User: What surface does this minibinder cover on its target, a JAB domain-containing protein from Pseudomonadota?

Target: MSEVTISDLASRYEHDLAAPERCGFVLPDGSVVEVQNICHEPADGFDIAAEDLLKYEDNAIASWHTHTGTDCNLTRDDLASFLNYPHLHHYIVGSDGVACYAVEQGRVVRAATYSSSRHAEEHPLRAD

Starting binder: VFILYELIYKLMKMTPEEAAEILEEKIRYYESQDIEGDLEAIVEYRNAKRIYKNYKEAVEAERQ

Advisor: It covers two neighbouring patches. One runs from the target's hydrophobic A50, L53 and L54 to its acidic E57 and D58, and meets binder helix 3. The other spans target R76 to H87 and meets helices 1 and 3, with the binder's N-terminal loop alongside. Every structure and outcome here is a computed prediction, with no laboratory measurement behind it. Each mutant is compared with the reference, meaning the best design so far.

User: Binder Y5 rests on target A80 and binder N54 on target P86, while K13 has no steady partner. How do Y5K, K13E and N54S affect the thermodynamic favourability of binding?

Advisor: It is predicted to go up, and this mutant becomes the reference. K5 hydrogen-bonds to target S81, S54 grazes the target loops around P86 and G106, and E13 stays unpaired. Binder N47 also gains a hydrogen bond to target N84. The polar contacts may help, but no single substitution can be credited.

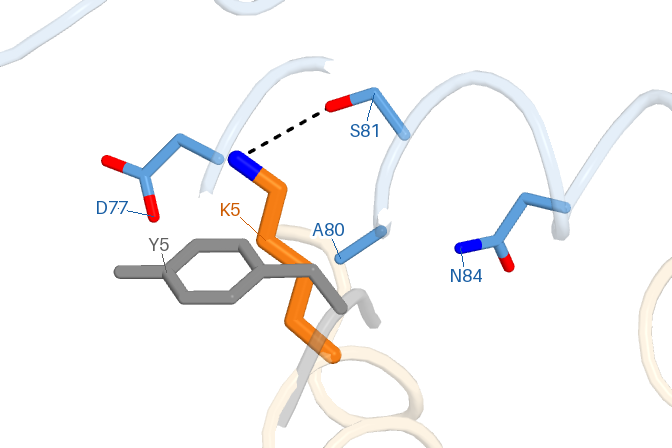
Y5K beside target A80 and S81, with the old side chain gray, the new one orange and target residues blue. In every panel, a dashed line is a polar contact in that particular model; some don't hold up in repeat predictions, and the text doesn't count them.

User: In helix 1, K5 bonds to target S81, while Y9 lies on target R76 and A80 and hydrogen-bonds to D77. Are K5V and Y9L likely to strengthen binding?

Advisor: No, the prediction is neutral, so the reference stands. V5 sits against target A80 and S81, and L9 against R76 and A80. Nonpolar packing may make up for the lost hydrogen bonds.

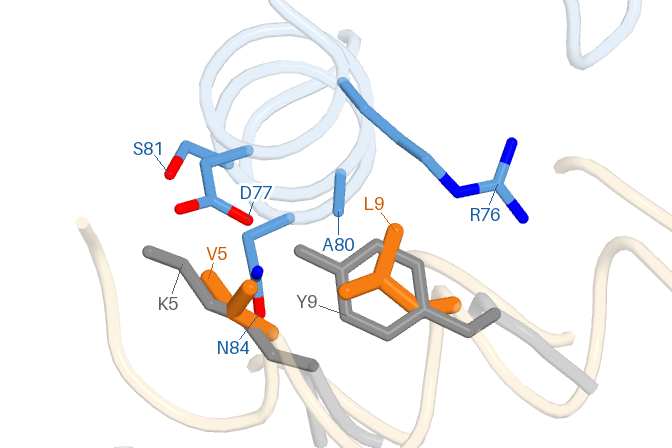
K5V and Y9L near target R76, D77, A80 and S81.

User: Binder F2 touches target Y85. R50, in helix 3, forms salt bridges with target E57 and D58 and contacts P86 and H87. What's the binding outcome of F2A with R50V?

Advisor: A predicted reduction, and neither is kept. The mutant cannot be placed on the target with confidence. Losing the charge pairing is a plausible cause, though the missing aromatic ring could also contribute.

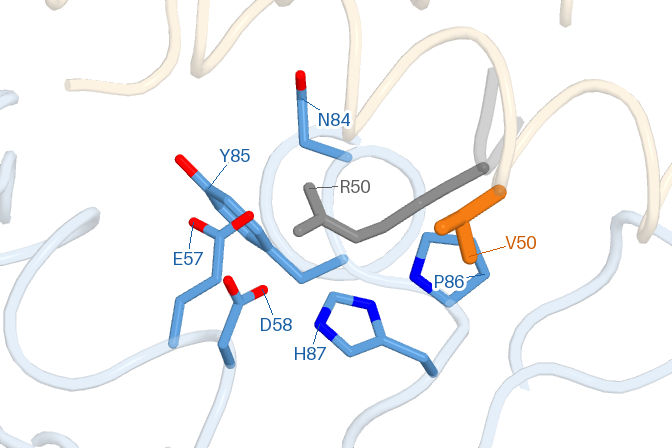
R50V near target E57, D58, P86 and H87.

User: I51, in helix 3, leans on target N84. Give me a call on I51M: keep, cut, or indifferent?

Advisor: Keep; modelled binding improves, making this the reference. M51 touches target L83 as well as N84. Methionine is longer and more flexible than isoleucine, which probably lets it reach that hydrophobic side chain.

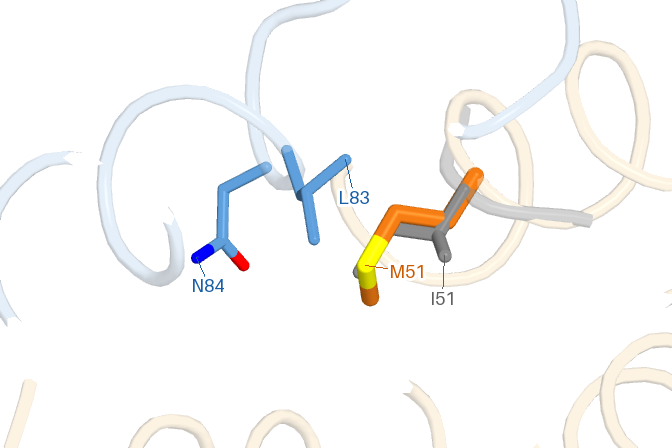
I51M beside target L83 and N84.

User: E40, earlier in helix 3, only brushes target A50. How does E40Y affect the favourability of binding?

Advisor: It is essentially unaffected in the prediction, so E40 stays. The tyrosine does settle against target A50, but that extra contact seems to add little.

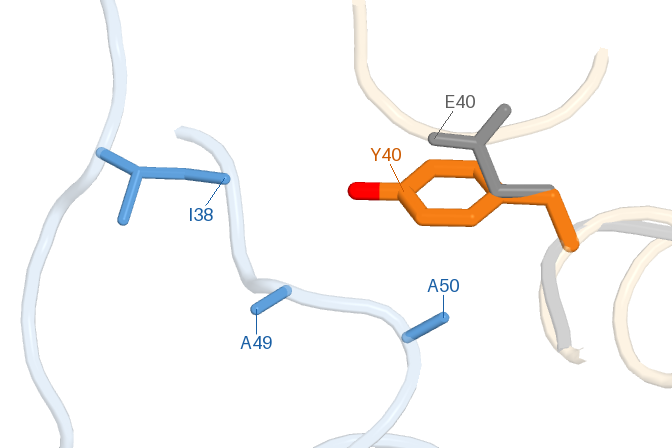
E40Y near target I38, A49 and A50.

User: Binder V1 has a backbone hydrogen bond to target D47, and Y9 contacts target R76, D77 and A80. N47, in helix 3, bonds to target N84 and touches Y85. Are V1N, Y9L and N47Q likely to strengthen binding?

Advisor: No, they are expected to be neutral, and none carries forward. N1 adds a backbone pairing with target F46, L9 loses the bond to target D77, and Q47 bonds to target Y85 instead of N84. These changes may each be minor, or may cancel.

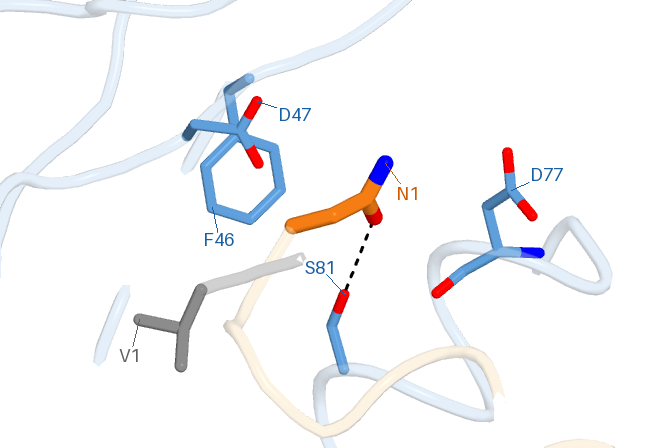
V1N near target F46 and D47, with the old binder laid onto the new pose.

User: Binder R50 pairs with target E57 and D58. What's the binding outcome of R50Q alone?

Advisor: A reduction in computed binding, so arginine stays. Q50 still lies against target P86 and H87 and hydrogen-bonds to E57, but the salt bridges disappear, and binder I42 loses target L54. A neutral amide appears to be a poor replacement for a positive charge beside this acidic patch.

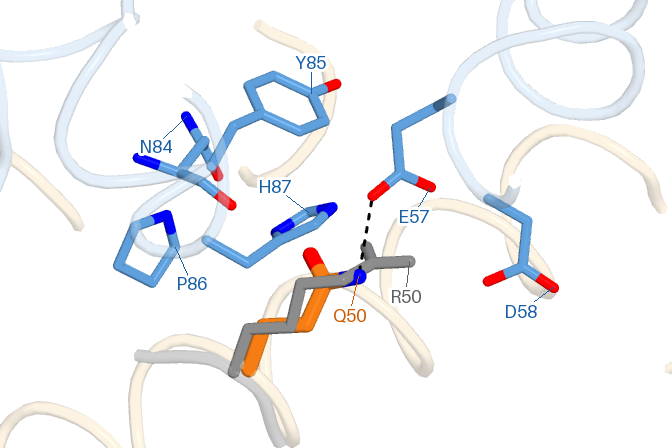
R50Q beside target E57, D58, P86 and H87.

User: Binder N47 bonds to target N84 and touches Y85, while Y55, further along helix 3, rests on target G106. Keep, cut, or indifferent on N47A with Y55F?

Advisor: Keep; predicted binding improves, and both enter the reference. A47 touches only target N84, F55 stays on target G106, and binder F2 gains contact with target I48 and Y85. Burying polar groups costs their interactions with water, so shedding an amide and a hydroxyl might help, though their effects cannot be separated.

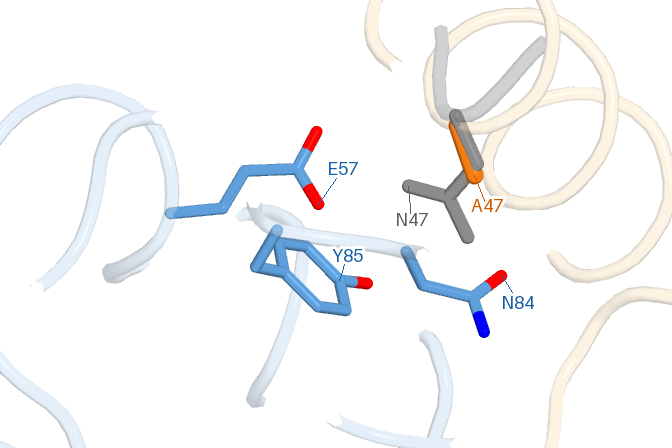
N47A near target E57, N84 and Y85.

User: With binder A47 against target N84, how does A47H affect the favourability of binding?

Advisor: It goes down in the prediction, so alanine remains. H47 hydrogen-bonds to target E57 and N84 and touches Y85, yet binder F2, I42 and R50 lose their packing against target Y85, L54 and E57, respectively. The rigid ring may disturb more than its bonds repay.

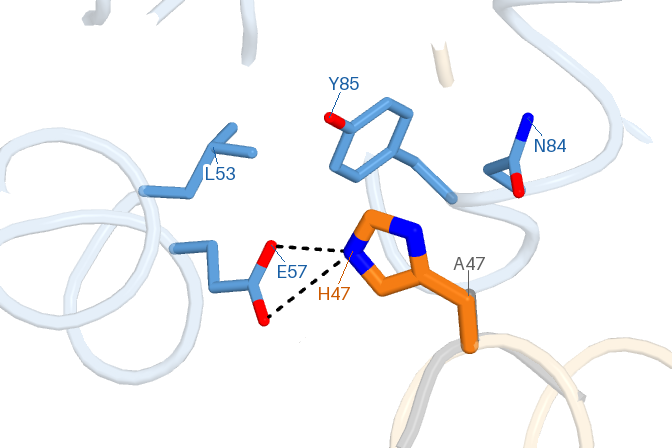
A47H among target L53, E57, N84 and Y85.

User: Binder E40 grazes target A50, R50 pairs with target E57 and D58, and S54 touches target P86 and bonds to the G106 backbone. Are E40S, R50E and S54A likely to strengthen binding?

Advisor: No, they are predicted to weaken it greatly, and all are dropped. No reliable bound arrangement emerges. Glutamate at position 50 would face the target's negative charges, so repulsion is a likely cause, although the other substitutions may share the blame.

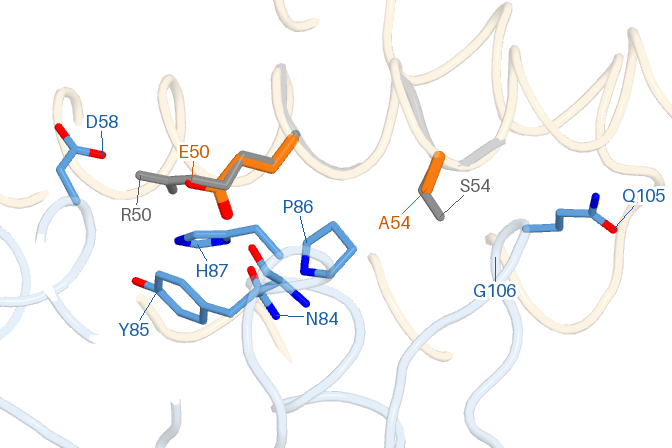
R50E and S54A near target D58, P86, H87 and G106, with the mutant laid onto the earlier design's pose.

User: Binder Y9 contacts target R76, D77 and A80, and A47 touches target N84. What's the binding outcome of Y9L with A47Q?

Advisor: No meaningful shift is predicted, and the reference holds. L9 retains only target R76, while Q47 touches target N84 and hydrogen-bonds to Y85. Position 47 apparently need not be tiny: flexible glutamine may adapt where histidine cannot.

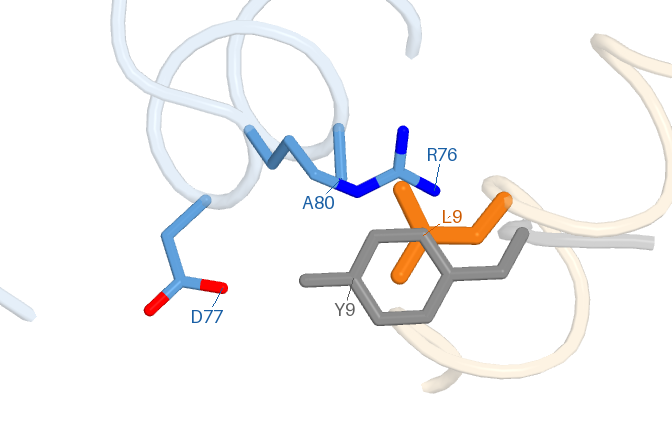
Y9L beside target R76, D77 and A80.

User: Binder M51 lies across target L83 and N84. What's your call on M51A: keep, cut, or indifferent?

Advisor: Cut; modelled binding worsens. A51 scarcely reaches target L83 and P86. With both alanine and isoleucine trailing methionine, reach seems to matter here.

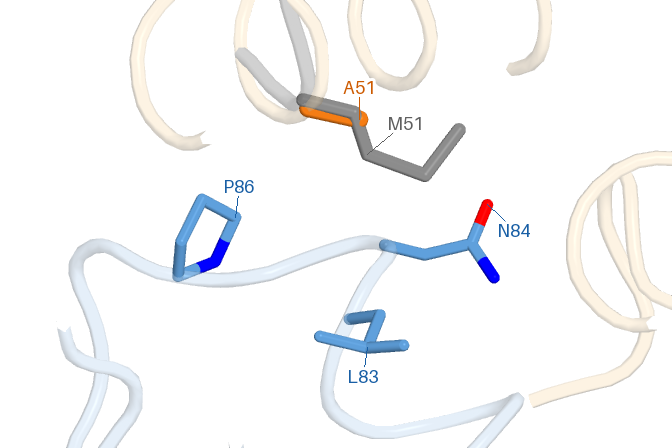
M51A near target L83, N84 and P86.

User: Binder S54 touches target P86 and bonds to the G106 backbone. How does S54D affect the favourability of binding?

Advisor: It is predicted to stay about level, so serine remains. D54 keeps those contacts and adds packing and a backbone hydrogen bond at target Q105. The cost of taking water away from a carboxylate may offset that gain.

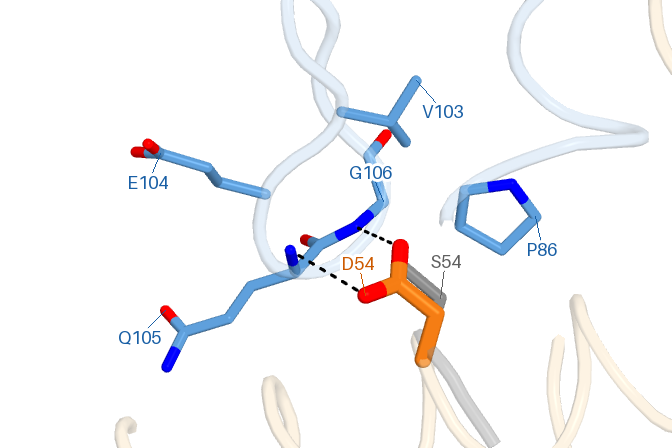
S54D beside target P86, Q105 and G106.

User: I8, in helix 1, sits against target A80 and L83. Is I8A likely to strengthen binding?

Advisor: Yes, according to the prediction, and this mutant becomes the reference. A8 touches the same target residues, and binder F2 loses target Y85, so the contacts don't explain the gain. A smaller side chain may simply let the helix sit more comfortably.

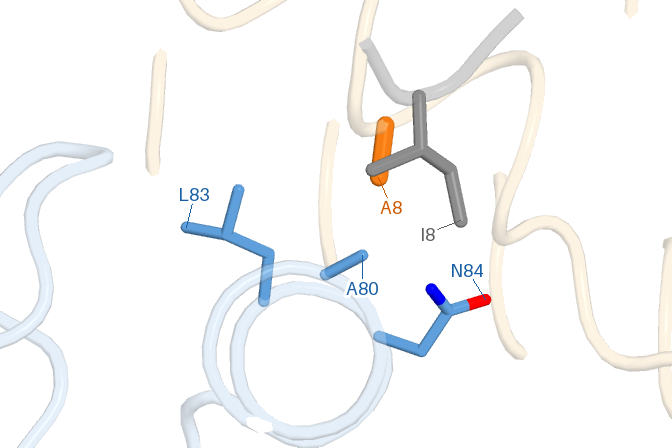
I8A near target A80, L83 and N84.

User: Binder V1 now lies on target A49, A50 and L53, besides its backbone bond to D47. What's the binding outcome of V1G?

Advisor: No meaningful shift in computed binding, so it is not adopted. G1 loses the packing but pairs with the backbone of target F46, while binder F2 picks up target F46, S81 and Y85. The loop seems able to compensate by rearranging.

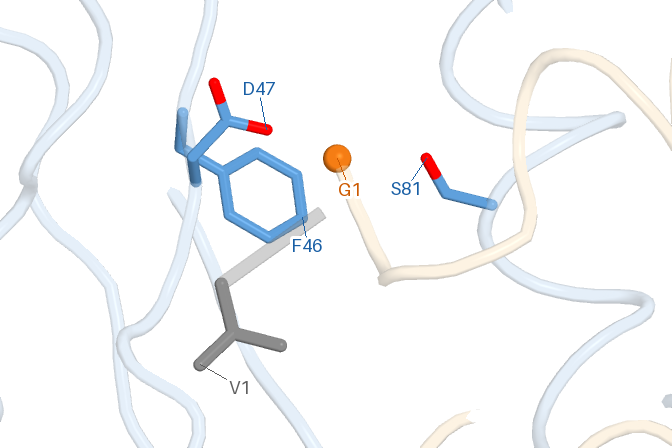
V1G near target F46, D47 and S81, with the old binder laid onto the new pose.

User: So V1 keeps those contacts. In the same loop, L4 has a backbone hydrogen bond to target N84, while K56 in helix 3 has no lasting target contact. Keep, cut, or indifferent on V1S, L4N and K56E?

Advisor: Keep; binding is expected to improve, and all join the reference. S1 hydrogen-bonds to target D47, N4 retains the backbone bond, and E56 remains unpaired. Binder I3 gains packing on target F46 and a backbone bond to D47, and binder M12 reaches target A80. A better seated loop could explain it, but the credit belongs to the set.

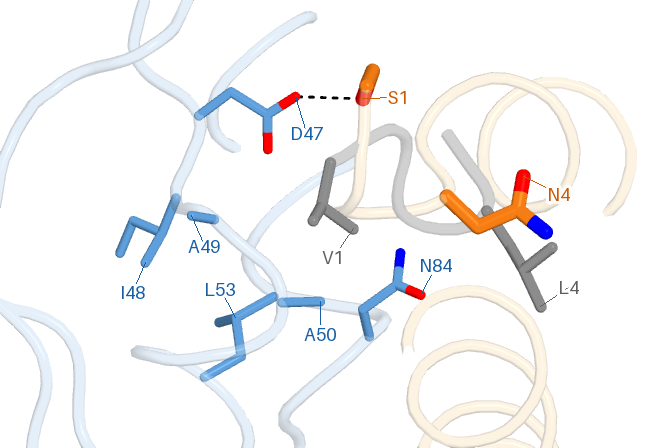
V1S and L4N near target D47, A50, L53 and N84.

User: Binder Y9 now rests on target R76 and A80. How does Y9F affect the favourability of binding?

Advisor: It is predicted to be unaffected, so tyrosine stays. F9 touches target R76, D77 and A80, while binder K5 loses its packing on D77. The hydroxyl looks dispensable, as the leucine mutants also suggest.

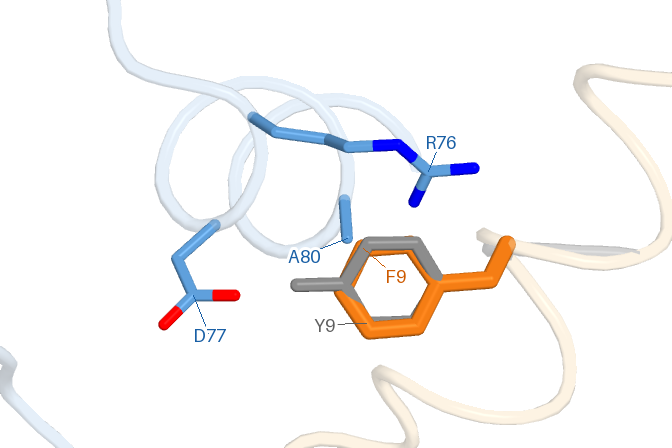
Y9F beside target R76, D77 and A80.

User: Binder R50 pairs with target E57 and D58 and bonds to H87, and M51 covers target L83 and N84. Are R50L and M51R likely to strengthen binding?

Advisor: No, predicted binding is far weaker, and both are rejected. The binder's placement becomes too uncertain to read contacts. An arginine next door apparently cannot replace R50, perhaps because adjacent helical residues point in different directions. Losing methionine may add to the damage.

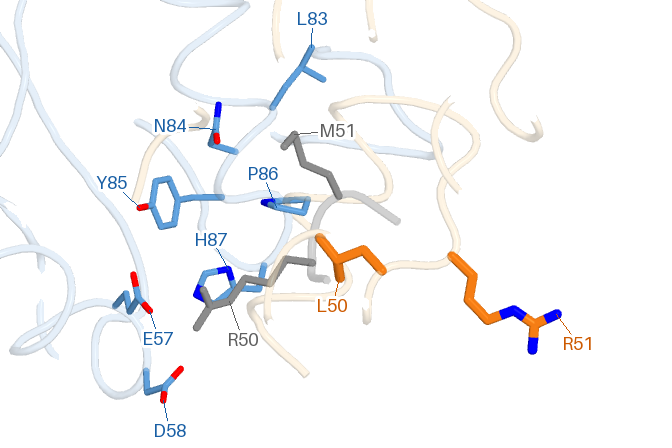
R50L and M51R near target E57, D58, L83 and N84, with the mutant laid onto the earlier design's pose.

User: A58, late in binder helix 3, touches target Q105. What's the binding outcome of A58T?

Advisor: A large predicted reduction, so alanine stays. T58 still touches target Q105 and adds a hydrogen bond to its backbone, but binder I3 loses target F46 and binder M12 loses target A80. Threonine's branched side chain suits helices poorly and might shift the binder, though the contacts don't account for so large a drop.

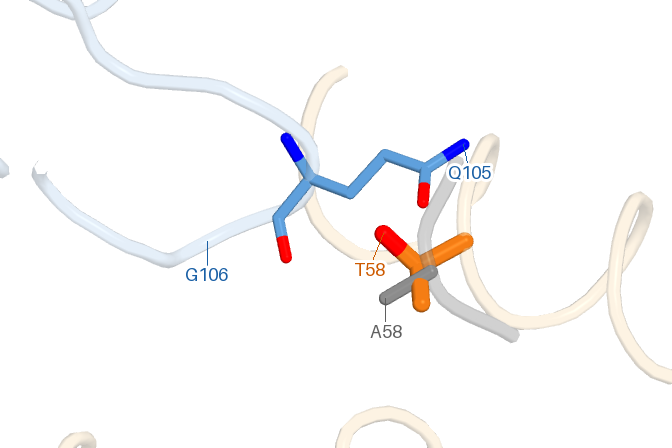
A58T beside target Q105 and G106.

User: Which design comes out best overall?

Advisor: The reference carrying V1S, L4N, Y5K, I8A, K13E, N47A, I51M, S at position 54 from N54S, Y55F and K56E. It is predicted to bind far better than the start, with a confidently modelled interface.

Its sequence: SFINKELAYKLMEMTPEEAAEILEEKIRYYESQDIEGDLEAIVEYRAAKRMYKSFEEAVEAERQ

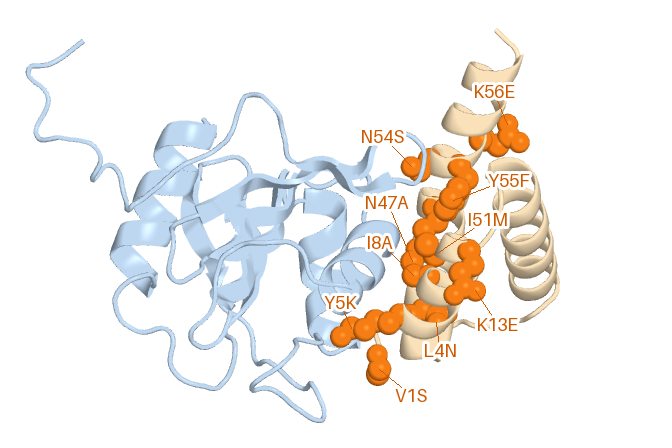
The whole final complex, with the target pale blue, the binder pale orange and side chains that differ from the start as orange spheres.

User: What does this target want from a binder?

Advisor: The predictions most clearly favour arginine at binder position 50, facing target E57 and D58, and a long, flexible hydrophobic residue at 51, reaching target L83. Binder R46 shares the acidic patch, while L39, I42 and V43 cover target L54, though no mutant tests those positions.

They also favour alanine at binder position 8, against target A80 and L83, and at 58, against target Q105. Position 47 accepts alanine or glutamine, 54 serine or aspartate, and 9 an aromatic ring or leucine. In the best design, the binder's opening loop hydrogen-bonds to target D47 and N84, with I3 packed near target F46 and Y85, and binder K5 and E13 form salt bridges with target D77 and R76, respectively, although their separate worth is unknown.

The predictions argue against removing or reversing the charge at 50, shortening 51, or placing histidine at 47 or threonine at 58. On this surface, an added hydrogen bond is no assurance of better predicted binding, especially when packing is lost elsewhere.